Designing a minibinder against an actinomycete cupin

The target was a cupin from Actinomycetes, possibly a single domain of a larger protein. Cupins are built around a small barrel of beta strands.

Target sequence: MATTPAIPADSIRVGDSRTLRFEGAPHGSNVSFFLVTSGPGQGPGLHRHPYDETWTILEGEATIVVGEDSFVARAGDTAVAPADAWHRFTNTGTGTLRIVCIHASPVMIQEFAEQS

The site took in a loop near the target's N terminus, from R13 to T19, strand residues such as R21, F34, T37 and H103, the loop from Q42 to H47, and the tail from V107 onward. The binder was a helical protein of 72 residues.

Starting design: SSEDRRFLRELLPDYPGIIDEVLRMVREFKRGLRNTQESANRLYSELRRYFEENGVENADDRVEAIFNYLQH

In silico complex, binder last:
């Protein structure tokens, strides 16, 4: 008798997109994550979580905003948004951005900033 | 206009007549506190179906761009 030690990527894919969405609660994990593949100029609107988020850049580069700070992160870099800090990132490179967005929570909770 | 509307107009420049309905779907998703598999899949299915009904080309890529805008 054999069991599958890994969760297949297709089982956590959002529809037919390249985005992987893993929520830890059903799997006994205390973390959740998105694996995002985005083109130039793409990125989320300003949002926050009641927990910290950690980004790891796998490919390309992103401009990351945390609160009032802005900085560039490239492949191999890691960055953190503390709990309740407004944040976003944008693919400001010329190629593909691949980024892991790690949520320090078994469930995904979000709040988007309101438009004026 | 809002950041959401600007994003959608840039994503769907060839389909100006559908912007208001897509914006409604996006804003409804943003009002939820929880990002769950069920809510994400529901939005994905609704957008995909709506784009197909309105003959939107490259629907998969455009829906993916919307999710890259909404989830992180």
């Amino acid at each position: 008798m054999a069991t599958t030690p890994a969760i297949p990527a297709d089982s956590i894919r959002v529809g037919d997109s390249r985005t992987l969405r893993f929520e830890g609660a059903p799997h006994g994990s205390n973390v959740s994550f998105f694996l995002v593949t985005s083109g130039p100029g793409q990125g989320p609107g300003l949002h926050r979580h009641p927990y910290d988020e950690t980004w790891t850049i796998l490919e390309g580069e992103a401009t990351i905003v945390v609160g009032e700070d802005s900085f560039v992160a490239r492949a191999g870099d890691t960055a953190v948004a503390p709990a309740d800090a407004w944040h976003r990132f944008t693919n400001t490179g010329t190629g593909t951005l691949r980024i892991v967005c790690i949520h320090a929570s078994p469930v995904m909770i979000q709040e988007f900033a309101e438009q004026s | 206009s809002s950041e959401d509307r600007r994003f959608l107009r840039e994503l769907l420049p060839d389909y100006p007549g559908i912007i208001d309905e897509v914006l409604r779907m996006v804003r409804e998703f943003k009002r939820g506190l929880r990002n769950t598999q069920e809510s994400a899949n529901r939005l994905y299915s609704e957008l995909r179906r709506y784009f197909e009904e309105n003959g939107v080309e490259n629907a998969d890529d455009r829906v993916e761009a919307i999710f890259n805008y909404l989830q992180h």

All the structures and binding outcomes here came from computation, and none was measured. Each variant was made from the working design, the best so far, and compared with it.

1. Under Y44R, predicted binding was far worse. Y44, in the binder's third helix, had lain against the target's G15 and D16 and hydrogen-bonded to the D16 backbone. With arginine, the binder could no longer be placed with confidence. A flat ring probably suited this stretch of backbone better than a flexible, charged chain. We kept the starting design.

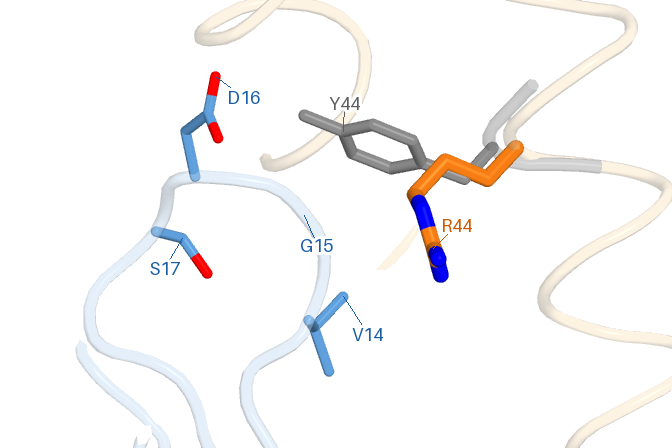
Y44R beside target residues V14 to S17, with the old side chain in gray, the new in orange and the target's residues in blue. In every panel, a dashed line is a polar contact in that particular model; the text goes by what most predictions agree on, which may be fewer bonds.

2. Between the working design and E3I+L70Q, the working design was the better predicted binder by far. E3, in the first helix, had formed a salt bridge with the target's R88, while L70, in the fourth, only grazed the target's F112. The variant had no reliable binding position, so its contacts could not tell us which mutation mattered.

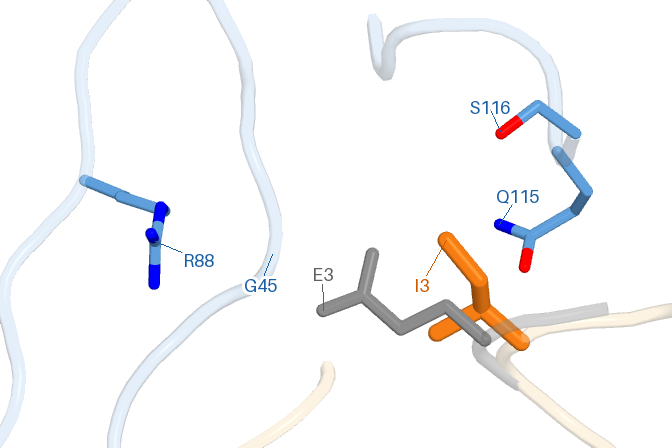
E3I with target residues G45, R88, Q115 and S116.

3. There was reason to expect that Y69N left binding about the same. Both residues hydrogen-bonded to the target's G45, backbone to backbone, which needs no particular side chain. We stayed with tyrosine.

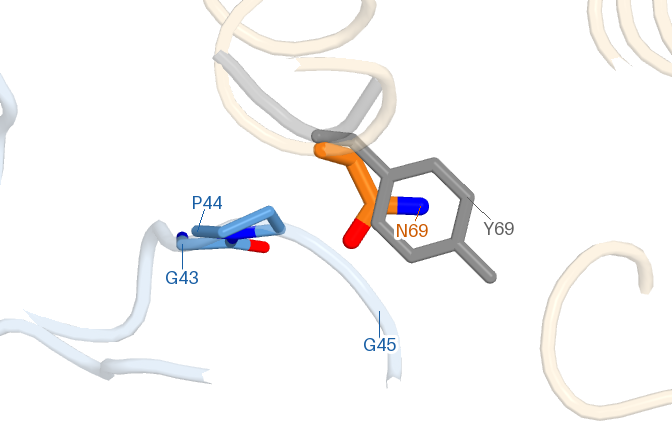
Y69N with target residues G43, P44 and G45.

4. Under N35T+N68Y, modelled binding was worse. In the binder's central loop, T35 kept the hydrogen bonds to the target's R21 but lost those to M108 and Q110, and the binder's R34 also let go of M108. In the fourth helix, Y68 spread over the target's V36 to S38 and Q42, trading a hydrogen bond with Q42 for one with R18. Either mutation could have been responsible, and neither was kept.

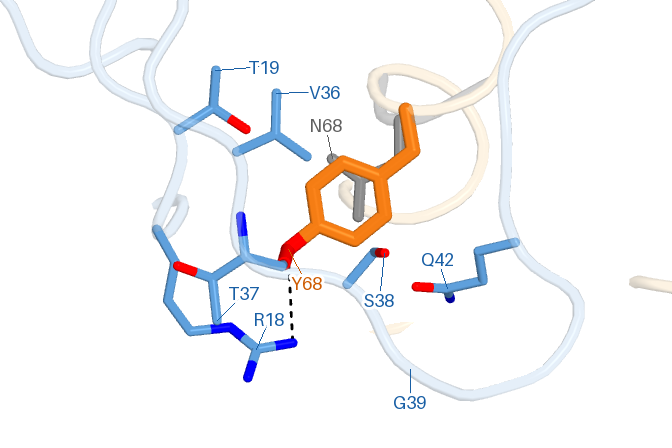
N68Y with target residues R18, V36, T37, S38 and Q42.

5. Of the working design and A65K+H72G, the better predicted binder was the variant. The longer lysine rested against the target's Q42, which alanine had hardly reached. At the binder's C terminus, glycine gave up histidine's packing on the target's P44 and H47 but kept the backbone hydrogen bond to H103. The added reach, a less crowded terminus, or both may have helped. This became the working design.

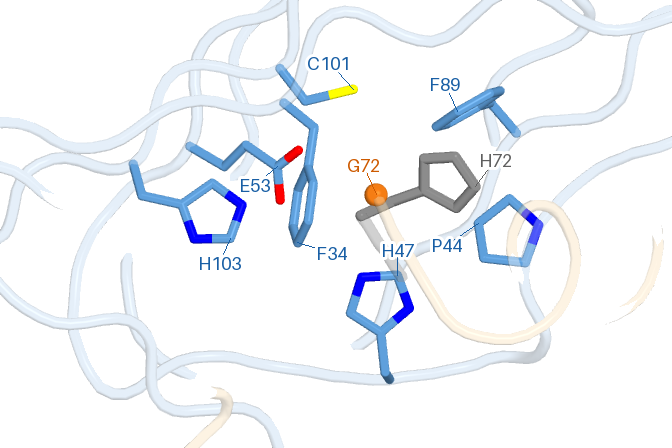
H72G with target residues P44, H47 and H103.

6. We could expect K30V+T36K to make binding neither stronger nor weaker. In the second helix, valine leaned on the target's F112 as lysine had, suggesting that a hydrocarbon surface was enough. Binder position 36 only brushed the target's R21 and E23, before and after. The pair was set aside.

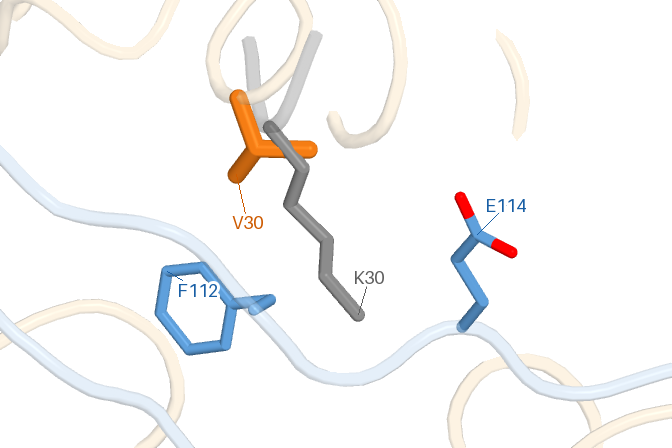
K30V with target residues F112 and E114.

7. Under E3N, predicted binding was essentially unaffected. The binder lost its salt bridge to the target's R88, but also a like charge near the target's E114, and asparagine merely skimmed Q115. The two effects may have cancelled, or both been small. E3 stayed.

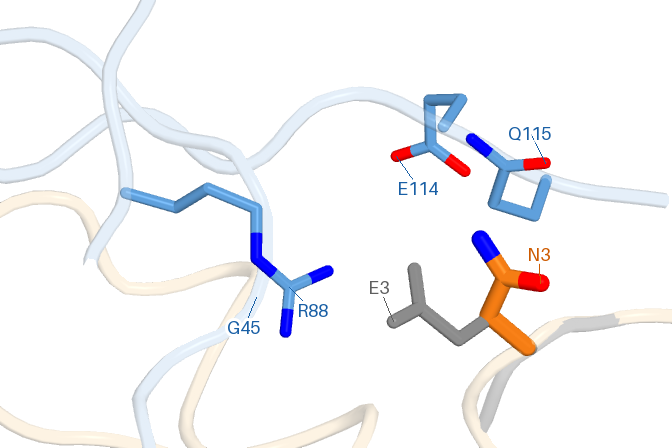
E3N with target residues R88, E114 and Q115.

8. Between the working design and Q71L, the prediction favored the variant. Near the binder's C terminus, glutamine and leucine both sat against the target's F34. Leucine plausibly suited that aromatic ring better, since it buried no polar amide there. The binder's Q37 also came to rest on the target's R21. We carried Q71L forward.

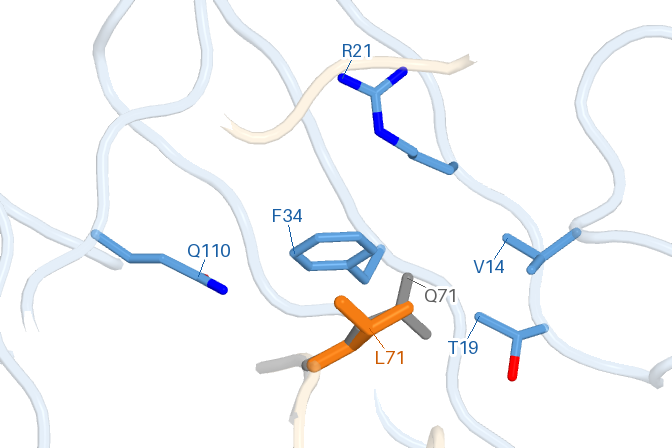
Q71L with target residues V14, R21 and F34.

9. There was reason to expect about the same binding with E3A. Alanine made no lasting contact with the target, which again suggested that the salt bridge to R88 brought little net benefit. The working design stood.

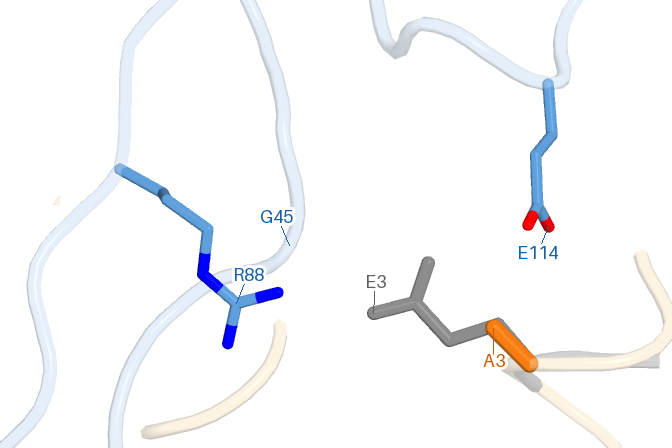
E3A with target residues G45, R88 and E114.

10. Under L33P+G72H, computed binding was far worse. The binder's L33 had paired its backbone with the target's Q110 and packed against E111. Proline did neither, and neighboring R34 lost its hydrogen bond to the target's M108. The restored histidine again touched the target's P44 and H47. Proline, rigid and lacking a backbone NH, may have disturbed the loop's pairing with the tail, though the histidine could have shared the cost. Both were dropped.

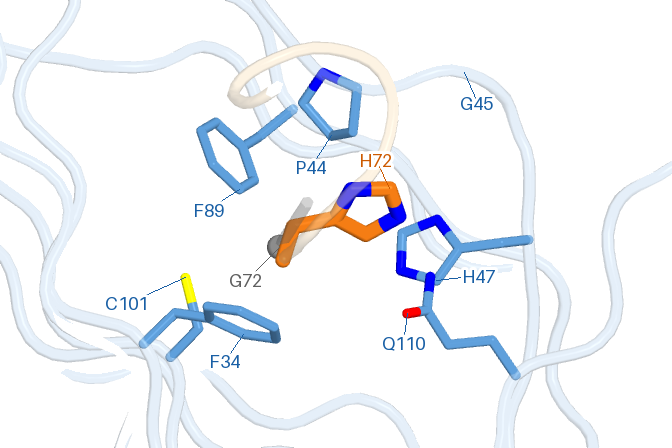
G72H with target residues F34, P44 and H47.

11. Of the working design and R27L+E64Y, the better modelled binder was the working design. In the second helix, leucine lost arginine's hold on the target's S116. In the fourth, E64 had met the target's R18 with a salt bridge and a hydrogen bond to its backbone. Tyrosine still touched R18, but carried no charge and bonded to the T37 backbone instead. Either polar loss could have explained the result.

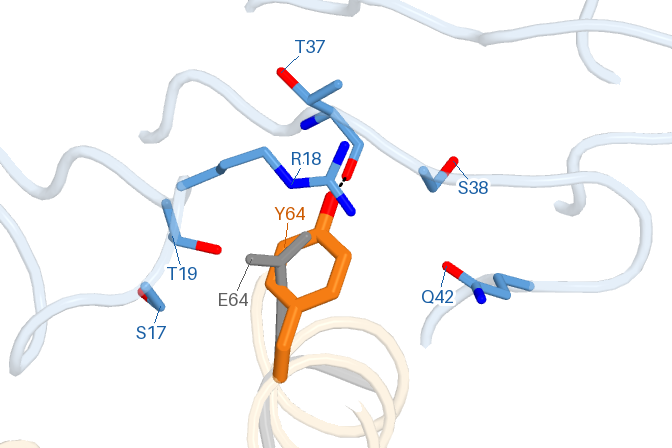
E64Y with target residues S17, R18 and T37.

12. We had reason to expect that N68F weakened binding. Asparagine had hydrogen-bonded to the target's Q42 and to the T37 backbone. Phenylalanine covered V36 to S38 and Q42 but could make neither bond. As with the earlier tyrosine, broader packing seemed a poor substitute for a small amide on this polar patch. N68 remained.

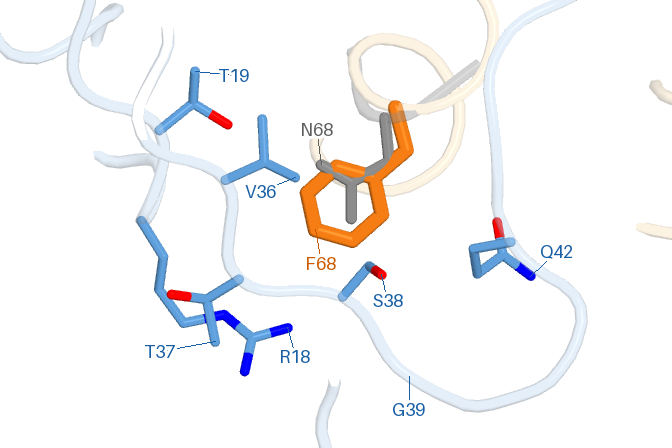
N68F with target residues V36, T37, S38 and Q42.

13. Under E3D, predicted binding hardly changed. The shorter acid kept the charge but held no steady contact with the target, R88 included. Position 3 again looked dispensable, and we left it as it was.

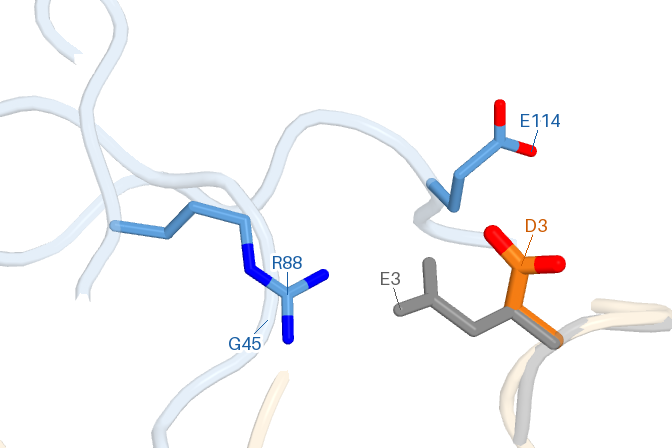
E3D with target residues G45, R88 and E114.

14. Of the working design and N35P, the better predicted binder was the variant. Proline gave up the side-chain hydrogen bond to the target's R21 and the backbone pairing with M108. It kept its backbone bond to R21, and its ring nestled against the target's F34, M108 and Q110. That nonpolar packing, perhaps with a stiffer loop, apparently outweighed the lost bonds. N35P joined the working design.

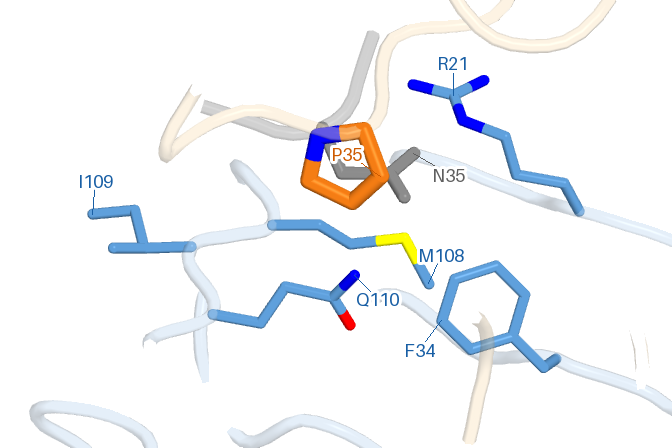
N35P with target residues R21, F34, M108 and Q110.

15. There was reason to expect that K30M made binding neither stronger nor weaker. Methionine kept the packing on the target's F112 and shed the hydrogen bonds to E114 and Q115. As with valine, the nonpolar contact appeared sufficient. We retained lysine.

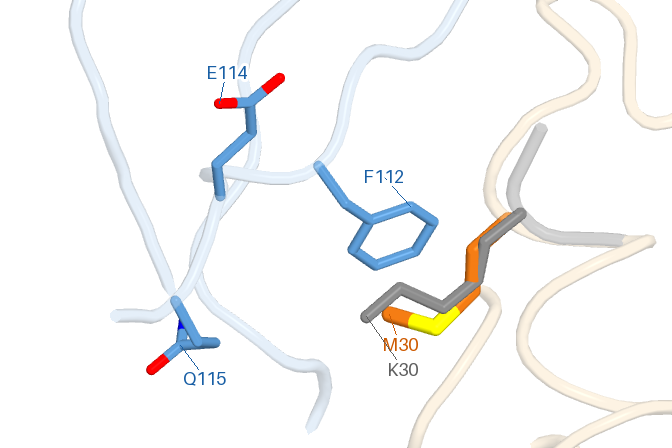
K30M with target residues F112, E114 and Q115.

16. Under R34W+E64D, modelled binding was worse. The binder's R34 had made a salt bridge with the target's E23, packed on V107 and bonded to the M108 backbone. Tryptophan lost all this and only grazed M108 and I109. Aspartate preserved glutamate's contacts with the target's S17 and R18, making R34W the likelier cause, although it was not tested alone. Neither was adopted.

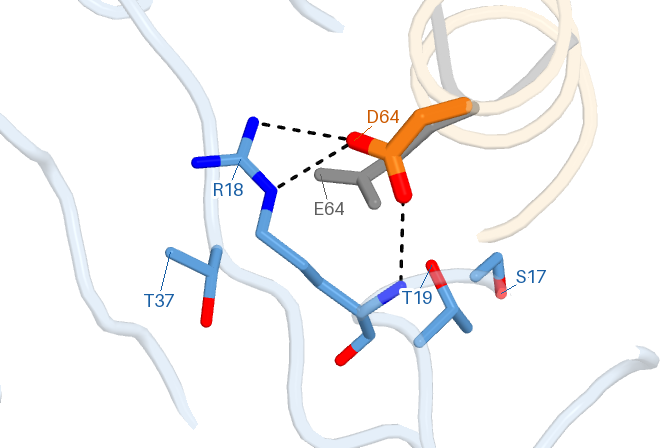
E64D with target residues S17, R18 and T19.

The best design overall carried N35P+A65K+Q71L+H72G. It was predicted to bind far better than the start, with a confidently modelled interface.

Final design: SSEDRRFLRELLPDYPGIIDEVLRMVREFKRGLRPTQESANRLYSELRRYFEENGVENADDRVEKIFNYLLG

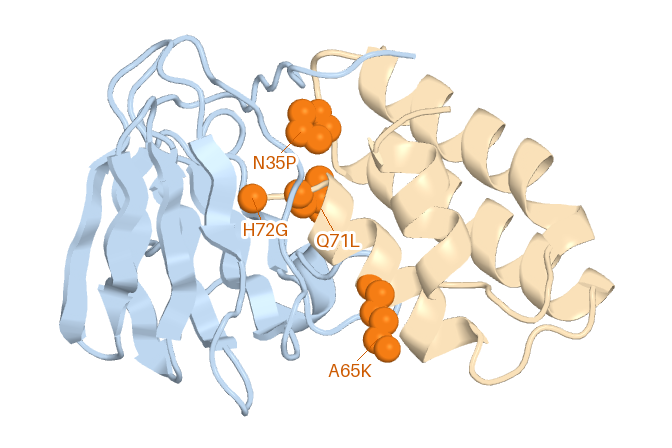
The final complex, with the target in pale blue, the binder in pale orange and the side chains that differ from the start as orange spheres.

So what did this target want? The predictions favored nonpolar side chains against its F34: proline at binder position 35 and leucine at 71. They favored tyrosine at 44 along the target's V14 to D16, and a small amide at 68 bonding to its T37 and Q42. With less certainty, because these mutations came in pairs, they favored lysine at 65 together with glycine at 72, an acid at 64 facing the target's R18, and L33 and R34 holding the target's tail and E23.

Binder position 69 tolerated asparagine, position 30 needed only some hydrocarbon against the target's F112, and position 3 did without its salt bridge. The predictions argued against arginine at 44 and aromatic rings at 68 and, more tentatively, against proline at 33, tryptophan at 34, and the pairs E3I+L70Q and R27L+E64Y.